The target is the uncharacterized peptidase Lin0382 from Listeria innocua serovar 6a.

Target sequence: MKNLFLTSSFKDVVPLFTEFESNLQGKTVTFIPTASTVEEVVFYVEAGKKALEKLGLFVVELDVATESLDHIAATLRKNDFIYVTGGNTFFLLQELKRTGADKLILEEIAAGKLYIGESAGAVITSPNIAYIQSMDSPKKAEQLTNYDALNLVDFCTLPHYNNIPFKKITQKIVADYTKSLKMHPISNHEAILVRDEEVITKLANGKTD

Starting minibinder: MRTAAEMVREAVEDLKKGKVVEIRIQFLRKEPTPEEAAEYKEIARKDGFKLTVSGRTITIKPA

Structure prediction before any mutation:
């Protein structure tokens, strides 16, 4: 059974997550910050980690770029959930393919393990990531020759839609690709909830203080 | 295997909780028939929500 929670900004949609997955206390999360390791600005990594910890989850960091495949497999299998952070989507895809972690993640999701994707972590679930290259630089992934991605959904998630500082660029991406791709833009306060073939998008109440 | 009607009823209950202001049920297998759309709209209306259908997507938000 496929279970995906896809977001732009996990900290801004925590109430949607707690409704999607109950009984969080004491559960463990394989936290994959690999996409962020080639970025200069990474505040969202710590923010996501803190949000998970406030929910009672134990966070186990795993940078797939620097770990052996055996260790990646053991960590993914041991923990209850998978969380993939934002950062450079092309670098993330390169390292997942290079290490074989892409196949391991797909196996764990197919076994029913919850996948949480933030920004690049949401984009990577698309069939192909070429559409994101004006937001993320492919130059961070010089060895990546094929932009086919995890293909967990048949739509192309576009995070940070209409949110500063991405308002102009996300609108342009939609304009450029909407005739050729199944675009699914989401703001920082939206999440895409996937259960097998059911796709539900929820907008969080920003007025709840 | 949930039906679209079941998903609409659940979505309305979620909206009533106040943590969510809009729900989109997307990529349905088939576009709702006029009769199905009318049923879903009435489910939403009873609790003060507006439901619209666009192709294979149902949107529910405050009236």

Every structure and binding outcome here is a computer prediction, not a measurement.

## Step 1: Positions 2 and 17

What do p.Arg2Asn and p.Lys17Ile do to the starting binder, our first reference? Computed binding goes down sharply. Arg2 had a salt bridge to target Glu198, while Lys17, in the first helix, only grazed target Glu19. Losing positive charge near these acids may hurt, but the variant has no reliable pose to inspect.

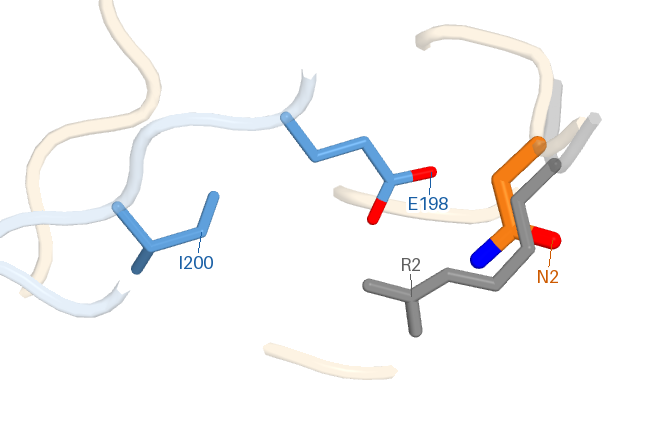
The p.Arg2Asn change, old side chain gray and new orange, with target Glu198 and Ile200 in blue. Dashes in these pictures mark polar contacts in a single prediction; the description keeps to bonds found in a majority of the models.

## Step 2: Positions 19, 24 and 27

How do p.Lys19Asn, p.Arg24Lys and p.Phe27Asp fare? They are predicted to be neutral, so the reference stays. In the loops flanking the binder's first strand, Asn19 gains a hydrogen bond to target Glu19, and Asp27 trades aromatic packing for a salt bridge to target Lys182 and a hydrogen bond to His184. Within the strand, Lys24 loses arginine's salt bridge to target Glu190, perhaps offsetting the gains.

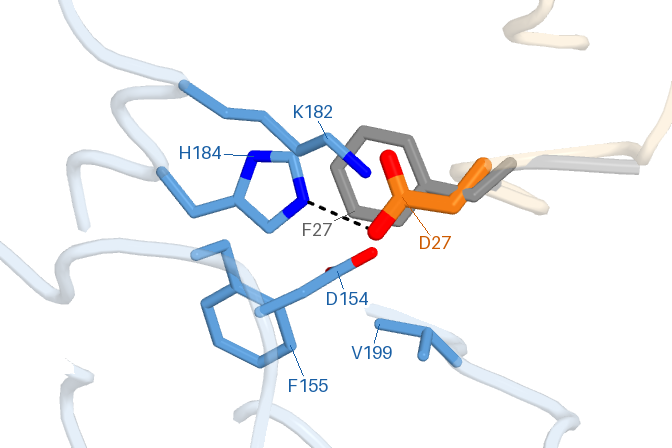
The p.Phe27Asp change among target Asp154, Phe155, Lys182, His184 and Val199.

## Step 3: Positions 7, 19 and 30

What about p.Met7Leu, p.Lys19Ile and p.Lys30Glu? Predicted binding is improved, making this the reference. Ile19 keeps the backbone hydrogen bond to target Asn205 and adds packing against Pro15 and Glu19 in a target helix. That plausibly helps, since Leu7 only brushes the target and Glu30 makes no lasting contact, but no change is tested alone.

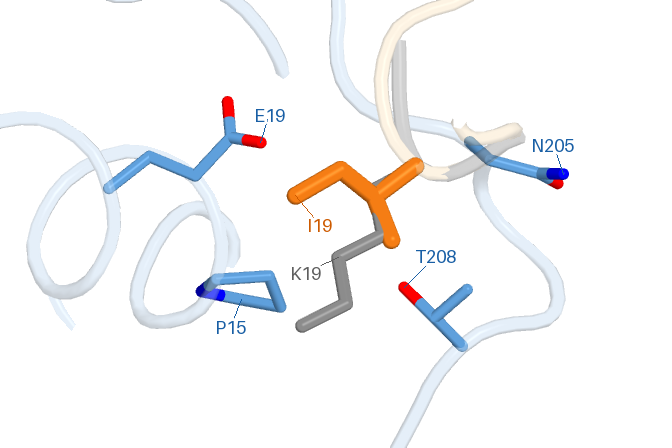
The p.Lys19Ile change beside target Pro15, Glu19 and Asn205.

## Step 4: Three strand neighbors

What follows from p.Ile23His, p.Arg24Lys and p.Ile25His? The predicted effect is strongly negative, and the changes are dropped. Ile23 rested against target Lys202, Arg24 paired with target Glu190, and Ile25 skimmed target Val199. The binder can no longer be placed with confidence, possibly because polar histidines unsettle a strand that suits isoleucine.

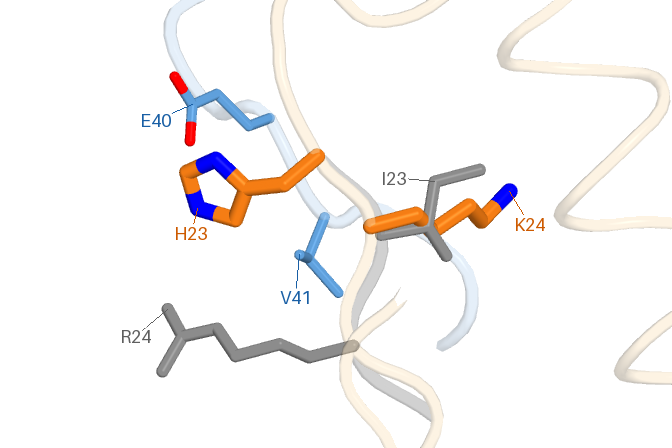
The p.Arg24Lys and p.Ile23His changes near target Glu40 and Val41, with the old binder overlaid on the new pose.

## Step 5: Helix, loop and strand

How does the binder respond to p.Asp14Glu, p.Ile19Asn, p.Val20Lys and p.Arg24Tyr? Predicted binding is greatly reduced, so the reference stands. Asp14 and Val20 both contacted target Lys202, which a lysine at position 20 might repel, and tyrosine cannot replace Arg24's salt bridge. Without a trustworthy pose, these explanations remain guesses.

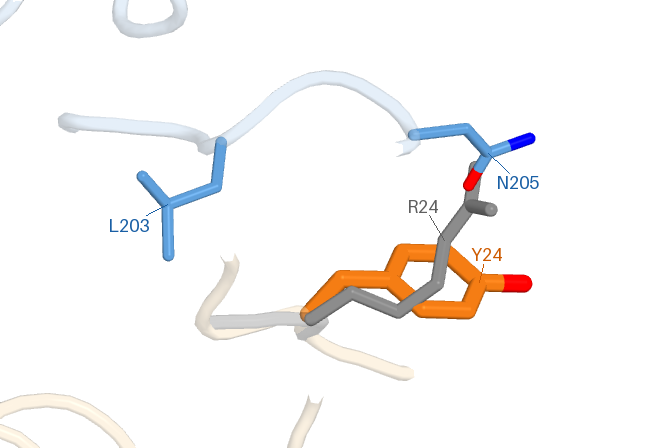
The p.Arg24Tyr change near target Leu203 and Asn205, with the old binder overlaid on the new pose.

## Step 6: Positions 19 and 24

What do p.Ile19Asn and p.Arg24Lys do as a pair? They are predicted to be deleterious and are not kept. Both backbone hydrogen bonds survive, but Asn19 loses the packing against target Pro15 and Glu19. Lys24, with less reach than arginine, gives up the salt bridge to target Glu190 and the packing against Thr201. Nothing appears to compensate.

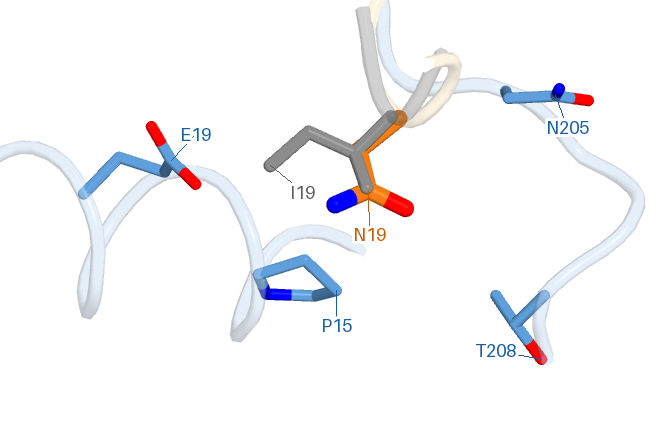
The p.Ile19Asn change with target Pro15, Glu19 and Asn205.

## Step 7: Smaller side chains

Where do p.Leu7Val, p.Ile19Thr and p.Phe27Thr lead? Predicted binding is essentially unchanged, and the reference remains. Val7 touches the target as lightly as leucine did, while Thr19 adds a hydrogen bond to target Glu19. Thr27 leaves the patch around target Phe155 for Glu198, and binder Gln26 loses hold of target His184. Gains and losses may balance.

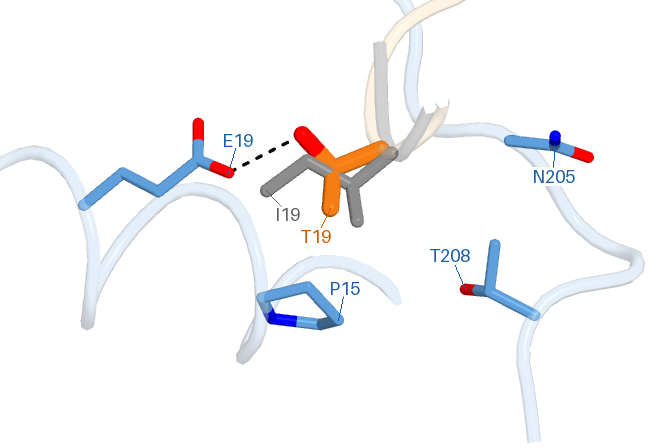
The p.Ile19Thr change next to target Pro15, Glu19 and Asn205.

## Step 8: Positions 2, 20 and 25

What happens with p.Arg2Lys, p.Val20Leu and p.Ile25Trp? Computed binding goes down steeply, and the set is discarded. Leu20 gains contact with target Leu16, and Trp25 with target Ile200. However, position 2 loses its salt bridge, and binder Gln26 loses its hydrogen bonds to target His184 and Thr201. The bulky tryptophan may push its neighbor out of place.

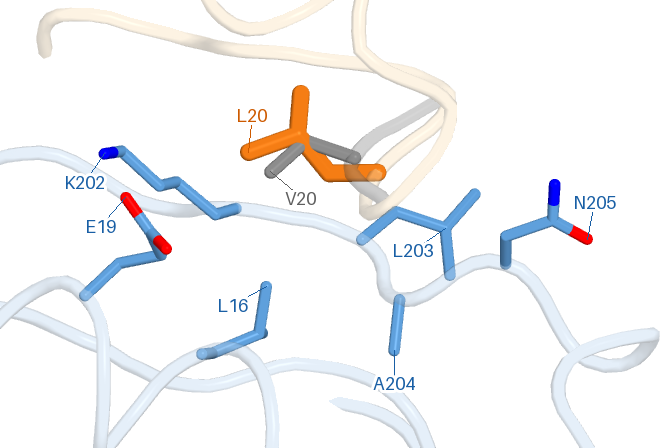
The p.Val20Leu change amid target Leu16, Glu19 and Lys202 through Asn205.

## Step 9: Positions 2, 19 and 26

How do p.Arg2Lys, p.Ile19His and p.Gln26Val compare with the reference? Their predicted effect is negative, so they are set aside. Lys2 touches target Glu198 without a salt bridge, and His19 loses contact with target Pro15. Val26 keeps its backbone bond, but its nonpolar side chain cannot hydrogen bond to target His184 or Thr201, a likely cost.

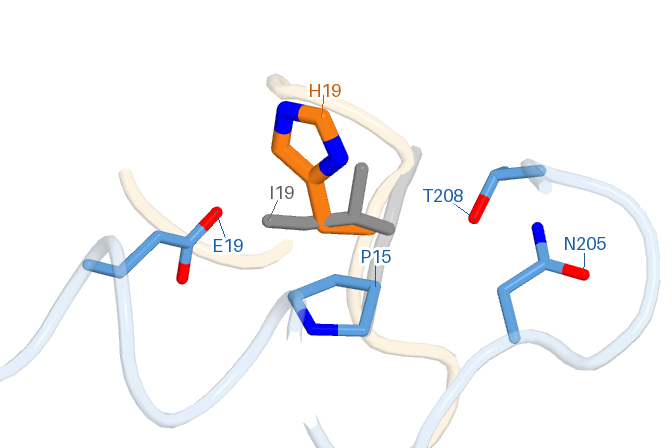
The p.Ile19His change alongside target Pro15, Glu19 and Asn205.

## Step 10: Two arginines

What do p.Val21Arg and p.Glu22Arg bring to the strand? The pair is predicted to be neutral and is not adopted. Arg21 preserves valine's contacts. Arg22 turns a like-charge pairing with target Glu190 into a salt bridge, but binder Arg24 loses its own bridge to that residue. The interaction seems simply to change hands.

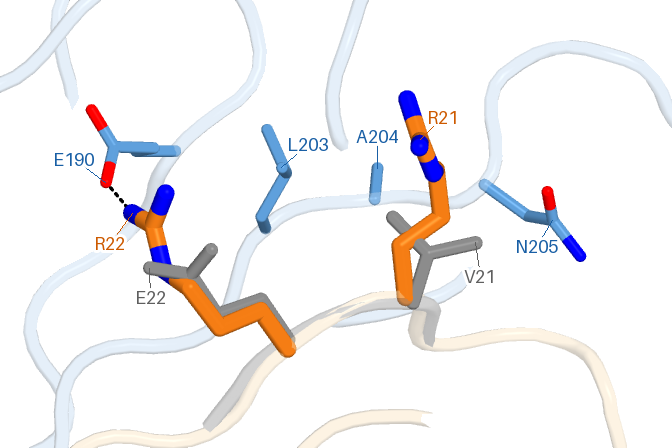
The p.Glu22Arg and p.Val21Arg changes with target Glu190, Leu203 and Asn205.

## Step 11: The strand and its loops

What comes of p.Ile19Asn, p.Val21Ile, p.Arg24Lys and p.Phe27Asp? Computed binding goes up, and this becomes the reference. Asn19 and Lys24 were unfavorable together in step 6, which points to Ile21, Asp27 or both. Ile21 offers a larger nonpolar side chain to the same target residues, Leu203 and Asn205. Asp27 again bonds with target Lys182 and His184, despite the target's nearby Asp154. Elsewhere, binder Ile25 settles against target Ile200, while Gln26 loses its hydrogen bond to target His184.

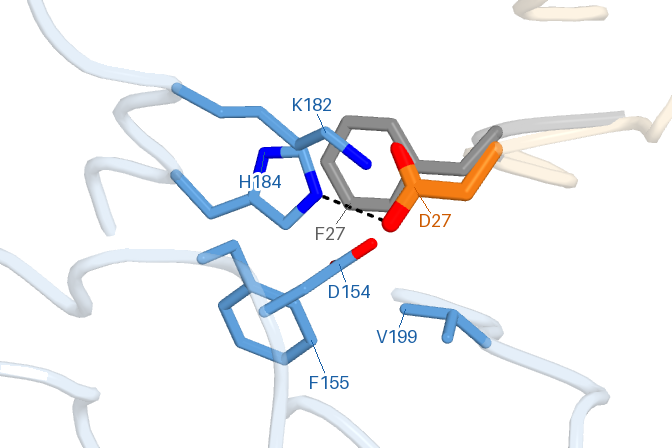
The p.Phe27Asp change surrounded by target Asp154, Phe155, Lys182, His184 and Val199.

## Step 12: Positions 2, 5 and 19

What is the effect of p.Arg2Lys, p.Ala5Ser and p.Asn19His? Predicted binding stays about level, leaving the reference in place. Lys2 gives up the salt bridge to target Glu198, Ser5 has no stable target contact, and His19 keeps its backbone bond. In a possibly even trade, binder Gln26 regains its bond to target His184 as binder Gly18 loses one to target Asn205.

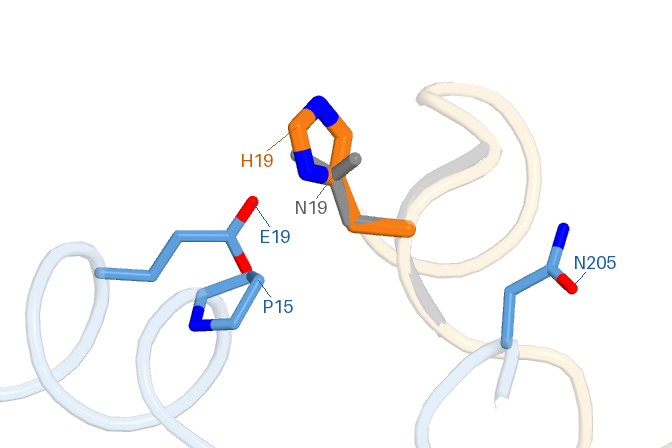
The p.Asn19His change near target Pro15, Glu19 and Asn205.

## Step 13: Positions 2 and 20

How about p.Arg2Lys with p.Val20Ala? The pair is predicted to be slightly beneficial and gives a new reference. Lys2 again forms no salt bridge, and Ala20 still lies against target Lys202. Binder Asn19 now meets target Glu19, and Gln26 recovers its bond to target His184. The smaller alanine may let the loop sit more snugly, though it is not tested alone.

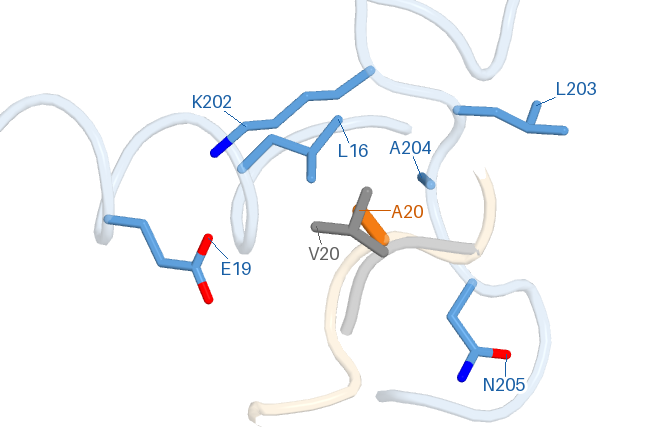
The p.Val20Ala change among target Leu16, Glu19 and Lys202 through Asn205.

## Step 14: Rearranging charges

What results from p.Asp14Tyr, p.Glu22Lys, p.Ile23Asp and p.Lys24Ile? They are predicted to be highly deleterious, and the reference holds. Tyr14 removes the charge that paired with target Lys202, and Asp23 puts a charge where isoleucine packed against that same lysine. Either could matter, as could the other two strand changes, but no dependable pose emerges to tell us.

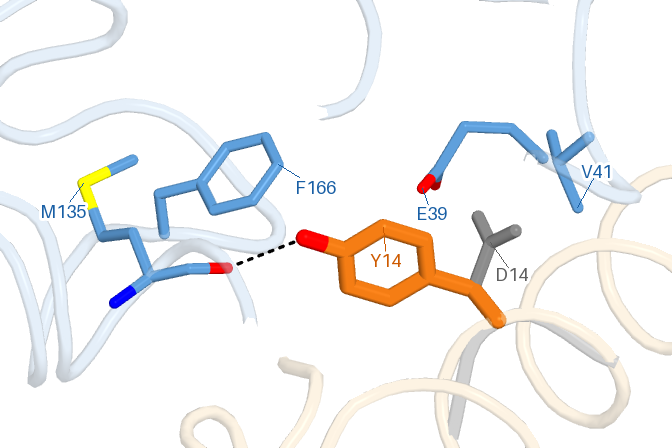
The p.Asp14Tyr change near target Glu39, Val41, Met135 and Phe166, with the old binder overlaid on the new pose.

## What this target wants

The best design comes from step 13, with predicted binding far above the start. It carries p.Arg2Lys, p.Met7Leu, p.Lys19Asn, p.Val20Ala, p.Val21Ile, p.Arg24Lys, p.Phe27Asp and p.Lys30Glu.

Final minibinder: MKTAAELVREAVEDLKKGNAIEIKIQDLREEPTPEEAAEYKEIARKDGFKLTVSGRTITIKPA

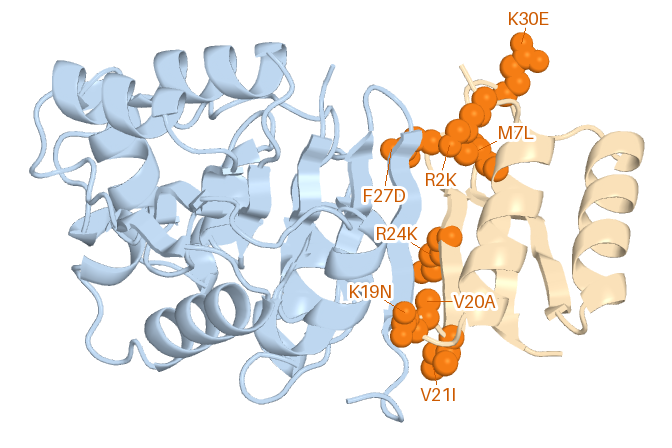
The final complex, with the target pale blue, the binder pale orange and side chains that differ from the start as orange spheres.

The predictions favor a binder whose backbone, from position 19 to 26, pairs with the target's Val199 to Asn205 stretch. Along it, they favor a small residue at 20, branched hydrophobic residues at 21, 23 and 25, and glutamine at 26 for hydrogen bonds to target His184 and Thr201. The best design also sets Asp14 against target Lys202 and Asp27 against target Lys182.

Binder positions 2, 19, 24 and 27 accept alternatives, depending on the accompanying changes. The predictions argue against polar residues at 23, histidine or tryptophan at 25, larger residues at 20, and replacing Asp14 or Gln26, although each warning comes from changes made in combination.